Mutating a minibinder against a Limosilactobacillus mucosae oxidoreductase

The target was a sequence from an SDR family NAD(P)-dependent oxidoreductase of Limosilactobacillus mucosae, possibly just one domain of the protein. The binding site consisted of a beta strand near its C-terminus, together with neighboring helices and loops.

Target sequence: MAKDLENKTAIVTAASRGIGLAIAEKFVAEGAIVYMAVRDSEKNRQLTEQLHDQNENYRCVFYDAFDFTTYAPMIQQVVDEVGHLDILVNNCWHNGR

Starting 84-residue minibinder: MELYNLIIKTKGNKVVFPEITGGDKVLFGAYDVKTKELEQKEASFEEIGIRKADSDEEALQKIAKKLKELFPDAKDAEIEPIVN

Here is the predicted structure of the unmutated complex.
């Protein structure tokens, strides 16, 4: 049976832990190339490199969640590297209570 | 705080996305990968109707609806909430 996300490219923001990481793992298991969008740090570089070693469909791109303008270069890098972006998971905190 | 997730499937050259930056407002972006232009708009929680939502899923659906209203070029994008 074909994987549900075969041939899809996704960005998952805030993907270094928690639900963002879980989404990235699920998408890769379904056949997607997933760019884990994370803050640029040594810890995050090591995490994404480790995941990439396990499955080449784990990728890494950097952004700053507190700087809206970093979304543009993040998106462009993915398009430049793969040719398309199909899915953006915008994984952020809700403060509505 | 609750985790806020939105899957945005893109069609064509525009990628659209919301971002909460603090306070009672949402910033909305549209990035055109061909022209490399980033357009930015905002709406308050009141304008979006978030506080009238009965669930996180309904709140995300209201954000998705506002996003498509603000950027009609992206009306064909598929926007689906993810709920914890």
């Amino acid at each position: 049976m074909a994987k549900d996300l075969e041939n899809k490219t996704a960005i998952v923001t805030a993907a270094s832990r928690g639900i963002g990481l879980a989404i990235a793992e699920k998408f890769v298991a379904e056949g997607a190339i997933v760019y884990m969008a994370v803050r640029d740090s040594e810890k995050n570089r090591q995490l994404t490199e480790q995941l990439h070693d396990q499955n080449e469909n784990y990728r890494c791109v950097f952004y700053d969640a507190f700087d809206f303008t970093t979304y543009a270069p993040m998106i462009q890098q993915v398009v430049d590297e793969v040719g398309h972006l199909d899915i953006l998971v915008n994984n952020c905190w809700h403060n509505g209570r | 705080m609750e985790l806020y997730n939105l899957i945005i499937k893109t069609k064509g050259n525009k990628v659209v996305f919301p971002e909460i930056t603090g306070g009672d407002k949402v910033l909305f972006g549209a990035y055109d990968v061909k022209t490399k232009e980033l357009e930015q708009k905002e709406a308050s929680f009141e304008e979006i109707g978030i506080r009238k939502a009965d669930s996180d899923e309904e709140a995300l659906q209201k954000i998705a609806k506002k996003l498509k209203e603000l950027f009609p070029d992206a009306k064909d994008a598929e926007i689906e909430p993810i709920v914890n």

The binder's first strand paired with the target strand through backbone hydrogen bonds, while its next three strands faced the target helix carrying Phe68, Tyr71 and Ile75. All structures and binding effects here were computed, and none has been tested experimentally. A script chose the binder mutations, and each mutant was built on and compared with the current lead, initially the starting design.

Gln40Glu with Asp56Lys yielded a binder predicted to grip the target about as firmly as the current lead. Position 40, on the binder's fourth strand, rested against target Phe68 as either an amide or an acid. Position 56, in a binder helix, had no lasting target contact with either charge. Neither mutation was kept.

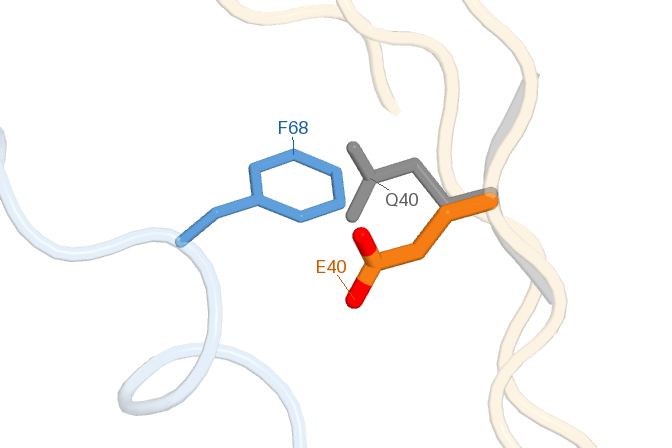
Gln40Glu beside target Phe68, with the old side chain in gray, the new one in orange and target residues in blue. Only one of the repeated predictions is pictured each time, with dashes for its possible hydrogen bonds; the description keeps to bonds found in a majority of the models.

The short version for Met1Glu with Tyr4Phe was likely no change in binding. At the binder's tip, methionine had lain against target Trp93 and His94, whereas glutamate only grazed His94. On the first strand, Phe4 kept the backbone hydrogen bond to target Cys92 and the contact with His94, but leaned on Cys92 in place of Trp93. Those Trp93 contacts appeared dispensable, and the lead stayed.

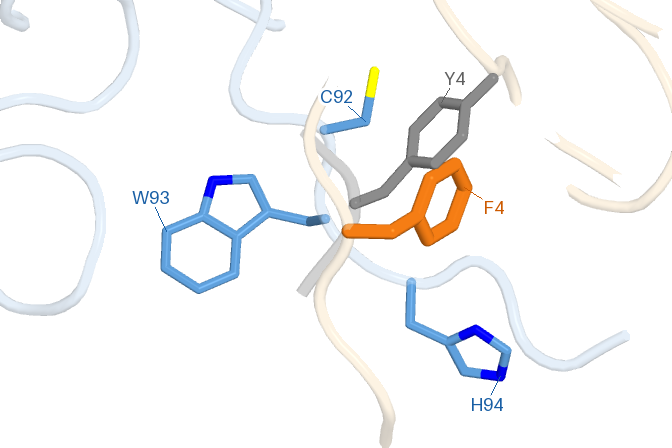
Tyr4Phe with target Cys92, Trp93 and His94.

Predicted binding for the Tyr31Met and Arg51Leu mutant was far weaker than for the current lead. Tyr31, on the third strand, had covered target Ala72, Ile75 and Gln76 and hydrogen-bonded to Gln76, while the binder's loop residue Arg51 only brushed target Gly96. The mutant could not be placed reliably on the target and was dropped. Losing tyrosine's broad ring and hydroxyl seemed the likelier cause, though the mutations were not separated.

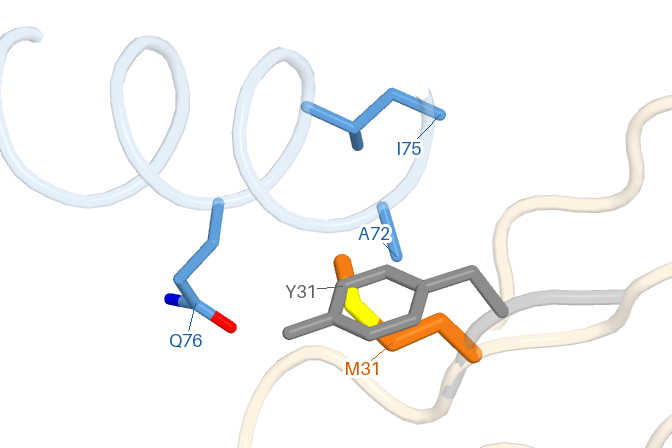
Tyr31Met with target Ala72, Ile75 and Gln76.

Gln40Glu on its own left predicted binding essentially as it was. Glutamate again lay against target Phe68, suggesting that this contact relied on the carbon chain it shares with glutamine more than on the polar tip. The lead kept Gln40.

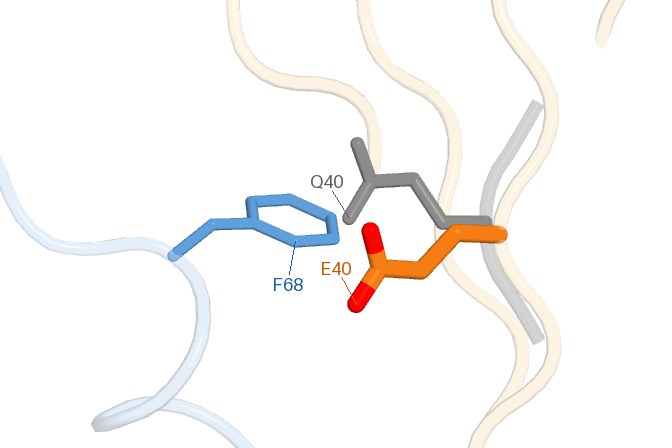
Gln40Glu next to target Phe68.

Following Thr10Val and Gly23Glu, the binder was expected to hold the target more tightly. Thr10, in the loop after the first strand, had hydrogen-bonded to the backbone of target Leu85. Valine gave up that bond but settled against target Leu85 and Asp86, preserving the backbone pairing with Asp86. Replacing a hydroxyl with a methyl plausibly suited the greasy leucine. Binder loop position 23 stayed clear of the target, although an indirect contribution remained possible. Both mutations entered the lead.

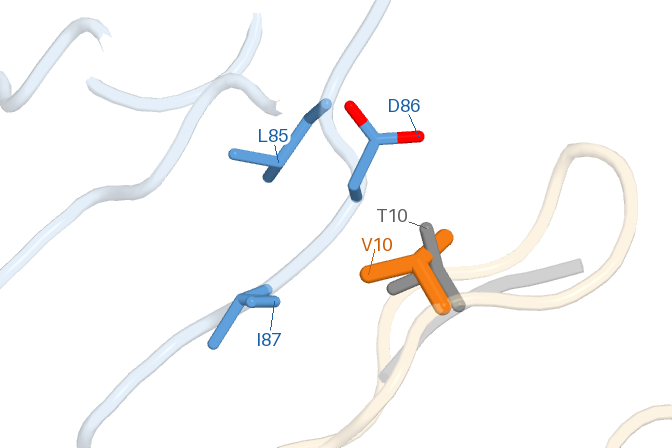
Thr10Val with target Leu85, Asp86 and Ile87.

With Asn5Ala and Gly22Ser, recognition of the target was predicted to improve. Asn5, on the first strand, had touched target Ile23 and Asn91 and hydrogen-bonded to the latter. Alanine retained only a contact with Asn91, and binder loop position 22 engaged the target in neither form. The contacts did not explain the gain, though alanine might have fitted the space more easily, or serine might have stiffened the loop. Both were carried forward.

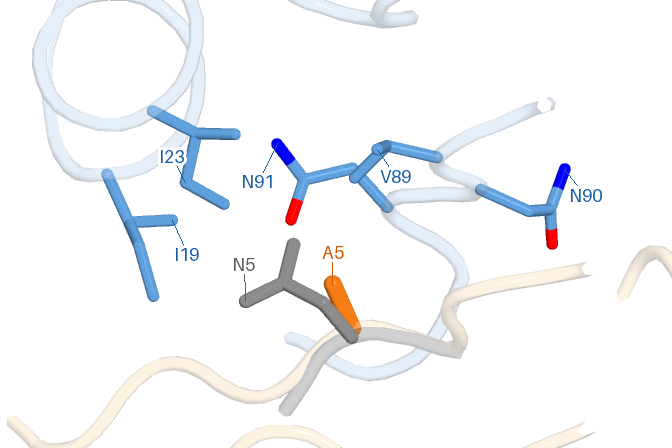
Asn5Ala among target Ile19, Ile23, Val89, Asn90 and Asn91.

Val10Tyr produced a binder modeled to grip the target far less firmly than the current lead. Valine's packing on target Leu85 and Asp86 vanished, along with its backbone hydrogen bond. Farther along the strand, binder Ala5 lost target Asn91 and binder Ile8 lost target Leu88. The ring was probably too bulky for this spot and disturbed the adjoining strand. Valine stayed.

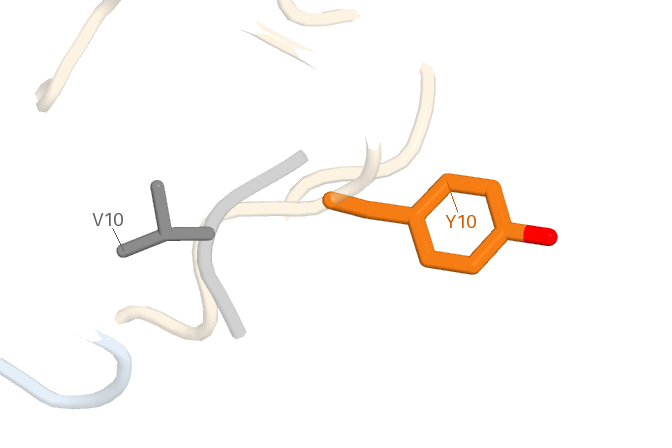
Val10Tyr, with the earlier binder superimposed on the mutant's pose.

For Leu6Tyr with Glu19Gln, the forecast was about the same binding. Tyr6 maintained the first strand's backbone bond to target Asn90 but lost leucine's contact with Cys92. On the second strand, Gln19 still touched target Phe68 and lay against Tyr71, to which glutamate had hydrogen-bonded. Elsewhere, binder Leu38 gained target Phe68, while binder Phe17 and Pro18 lost packing on target Ile75 and Asn90, respectively. These shifts may have balanced out, and neither mutation was adopted.

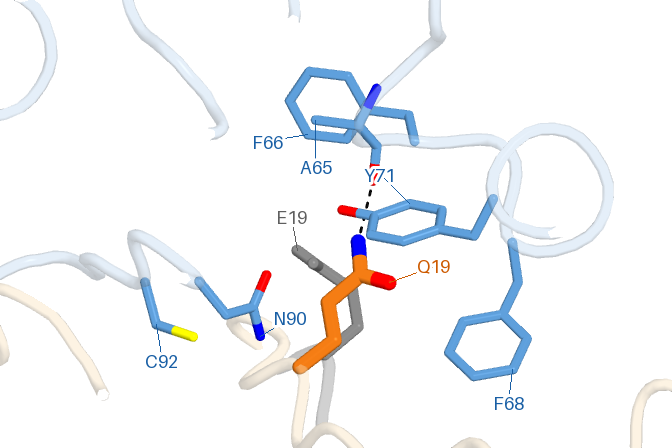
Glu19Gln with target Ala65, Phe66, Phe68, Tyr71, Asn90 and Cys92.

Binding strength for the Leu27Phe and Ala30Phe mutant seemed lower in the models than for the current lead. Both positions lay on the third strand. Phe27 met target Phe68 as leucine had, and position 30 still made no consistent target contact. Binder Glu19 even gained packing on target Tyr71, so the contacts left the decline unexplained. The added rings may have crowded the binder's own fold. The pair was set aside.

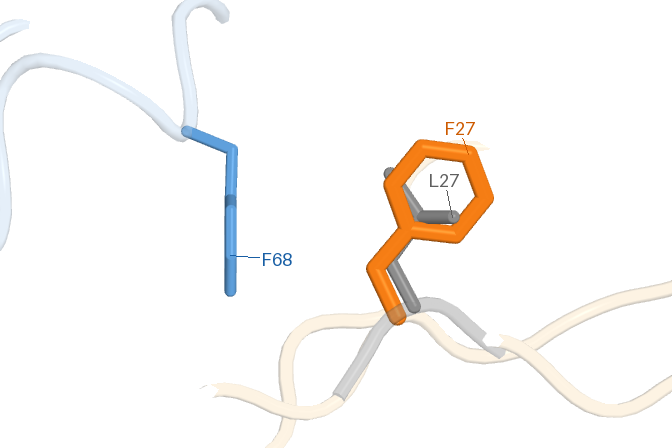
Leu27Phe beside target Phe68.

Ile82Phe made no clear difference to computed binding. Isoleucine, on the fifth strand, had only just reached target Ile23, while phenylalanine pressed against both Ile19 and Ile23. A ring is a reasonable partner for these hydrophobic side chains, but the extra contact brought no evident benefit, and Ile82 remained.

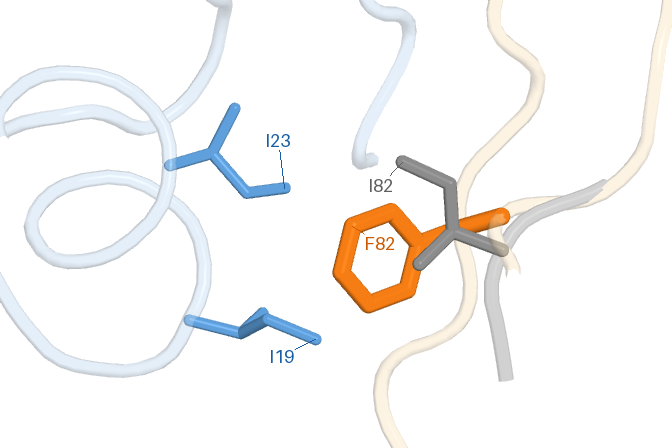
Ile82Phe with target Ile19 and Ile23.

After Leu6Met and Phe28His, the binder was predicted to hold the target much less tightly. Met6 kept the backbone bond to target Asn90 but lost the Cys92 contact, and binder Leu3 came away from target Ile19. Position 28, on the third strand, only skimmed target Phe68 either way. Since the Tyr6 mutant had also lost Cys92 with no net penalty, that loss was an unconvincing explanation. A more polar residue at 28 might instead have unsettled the binder's fold. Both mutations were discarded.

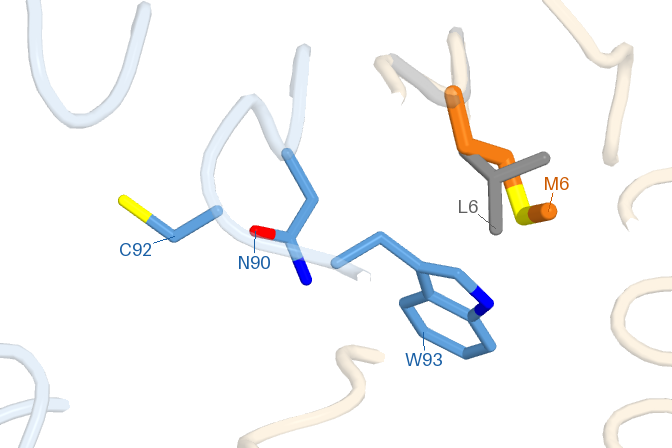
Leu6Met with target Asn90, Cys92 and Trp93.

With Leu3Glu, modeled recognition of the target improved. Leucine, early in the first strand, had simply rested on target Ile19. Glutamate preserved that contact and added a hydrogen bond to the Ile19 backbone, while binder Asn84 also came to touch Ile19. This target residue sits at the start of a helix, where exposed backbone NH groups and the helix dipole tend to favor a carboxylate, which probably accounted for the gain. Glu3 joined the lead.

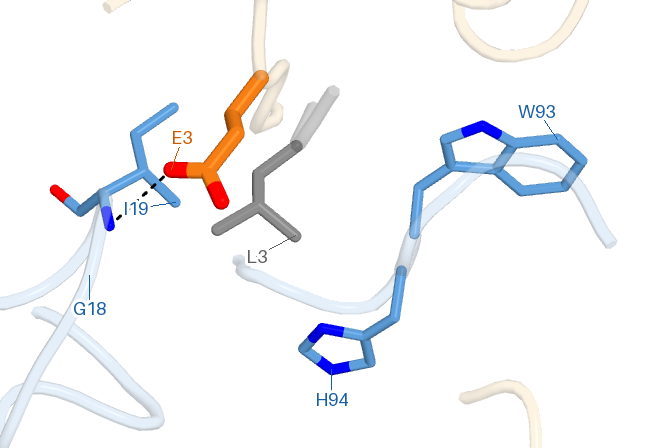
Leu3Glu with target Gly18, Ile19, Trp93 and His94.

Leu60Glu gave a binder expected to grip the target far less firmly than the current lead. Leu60, in the binder's helix, had packed against target Trp93, and glutamate did not. Binder Ile20 also lost Trp93, and binder Glu3 abandoned target Ile19 for Trp93. New backbone bonds from binder Glu2 and Tyr4 to target His94 and Cys92 did not compensate. A charge in this hydrophobic spot probably rearranged the surrounding interface, so leucine was retained.

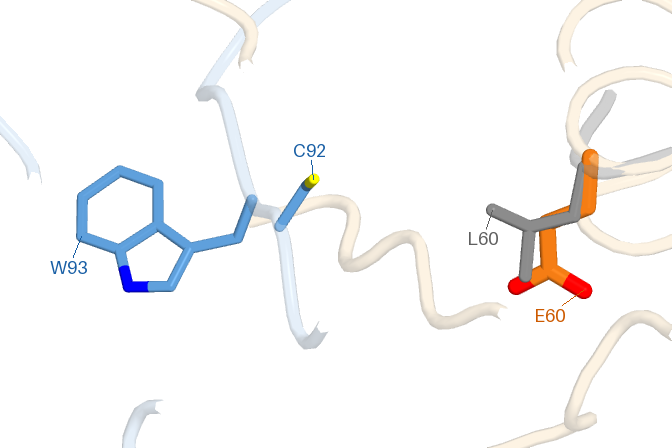
Leu60Glu with target Cys92 and Trp93.

The verdict on Pro18Tyr with Asp56Lys was likely better binding. On the second strand, Tyr18 kept proline's packing on target Asn90 and Cys92 and its backbone bond to Asn90. It added hydrogen bonds from its own backbone to target Tyr71 and from its side chain to the Asn90 backbone, plausibly because tyrosine supplies the NH and hydroxyl that proline lacks. Lys56 gave up the packing and hydrogen bond that aspartate had by then formed with target Trp93. Binder Met1 gained target Trp93, His94 and Asn95, while binder Phe17, Ile20 and Lys36 each lost some packing. Tyrosine looked the likelier contributor but was never tried alone, and both mutations were kept.

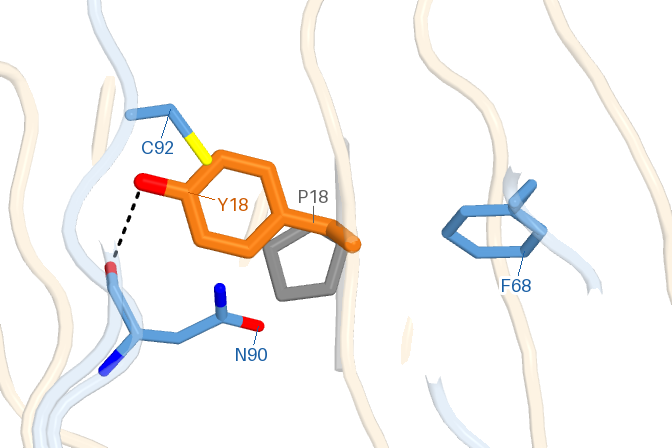
Pro18Tyr with target Phe68, Asn90 and Cys92.

Predicted binding for the Val10Ile mutant was level with the current lead. Isoleucine reproduced valine's contacts with target Leu85, Asp86 and Ile87, including the backbone bond to Asp86, although binder Val15 lost touch with Leu85. The site apparently had room for an extra carbon without rewarding it. Val10 stayed.

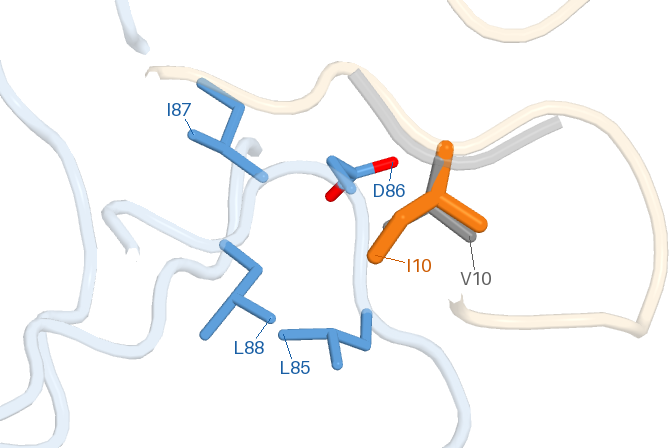
Val10Ile with target Leu85, Asp86, Ile87 and Leu88.

Glu3Arg with Val33Gly weakened predicted binding. In the lead, Glu3 had been hydrogen-bonding to the backbone of target Ile19 and Gly20 and to Asn91. Arginine lost these bonds and lay only against target Trp93, consistent with a positive charge being unsuited to the start of a helix. In a binder loop, Gly33 lost valine's contact with target Val79 and merely brushed Gln76. Binder Tyr18 also lost its bond to target Tyr71, and some new packing elsewhere did not offset the losses. Either mutation could have been responsible, and neither was kept.

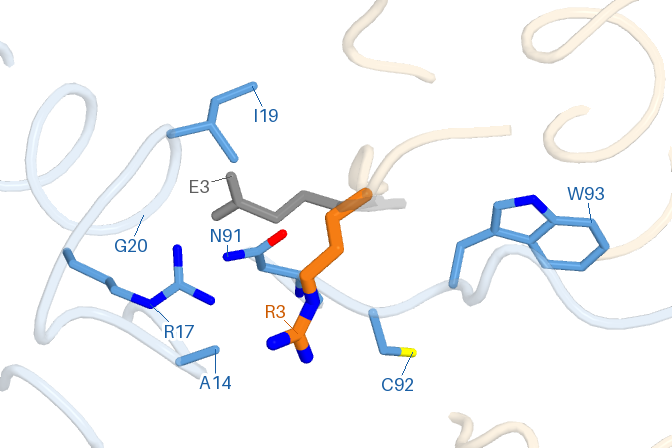
Glu3Arg with target Ala14, Arg17, Ile19, Gly20, Asn91, Cys92 and Trp93.

The best design overall carried Leu3Glu, Asn5Ala, Thr10Val, Pro18Tyr, Gly22Ser, Gly23Glu and Asp56Lys. It was predicted to bind far better than the starting design, with a confidently modeled interface.

Final sequence: MEEYALIIKVKGNKVVFYEITSEDKVLFGAYDVKTKELEQKEASFEEIGIRKADSKEEALQKIAKKLKELFPDAKDAEIEPIVN

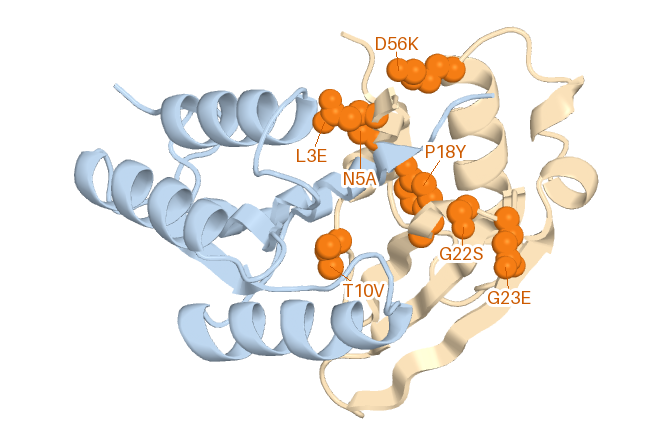
The final complex, with the target in pale blue, the binder in pale orange and side chains that differ from the start as orange spheres.

For this target, the predictions favored a binder strand paired along target Asp86 to His94, with backbone bonds from binder positions 2, 4, 6, 8 and 10. Near one end, they favored glutamate at binder position 3, able to bond to the backbone of target Ile19 and Gly20. At the other, they favored a compact hydrophobic residue, valine or isoleucine, at binder position 10. Across the sheet, the best model used binder Phe17 and Tyr31 to cover the target helix around Ile75, Tyr18 to bond to target Tyr71 and Asn90, and Val33 to meet target Val79. Leucine was preferred to glutamate at binder position 60, while positions 40 and 82 tolerated the substitutions tried.

The clearest things to avoid in the binder, according to the models, were a bulky ring at position 10 and an acid at 60. With less certainty, because the mutations came in pairs, the predictions also argued against arginine at 3, removing the side chain at 33, replacing Tyr31 or Phe28, and adding rings at 27 and 30.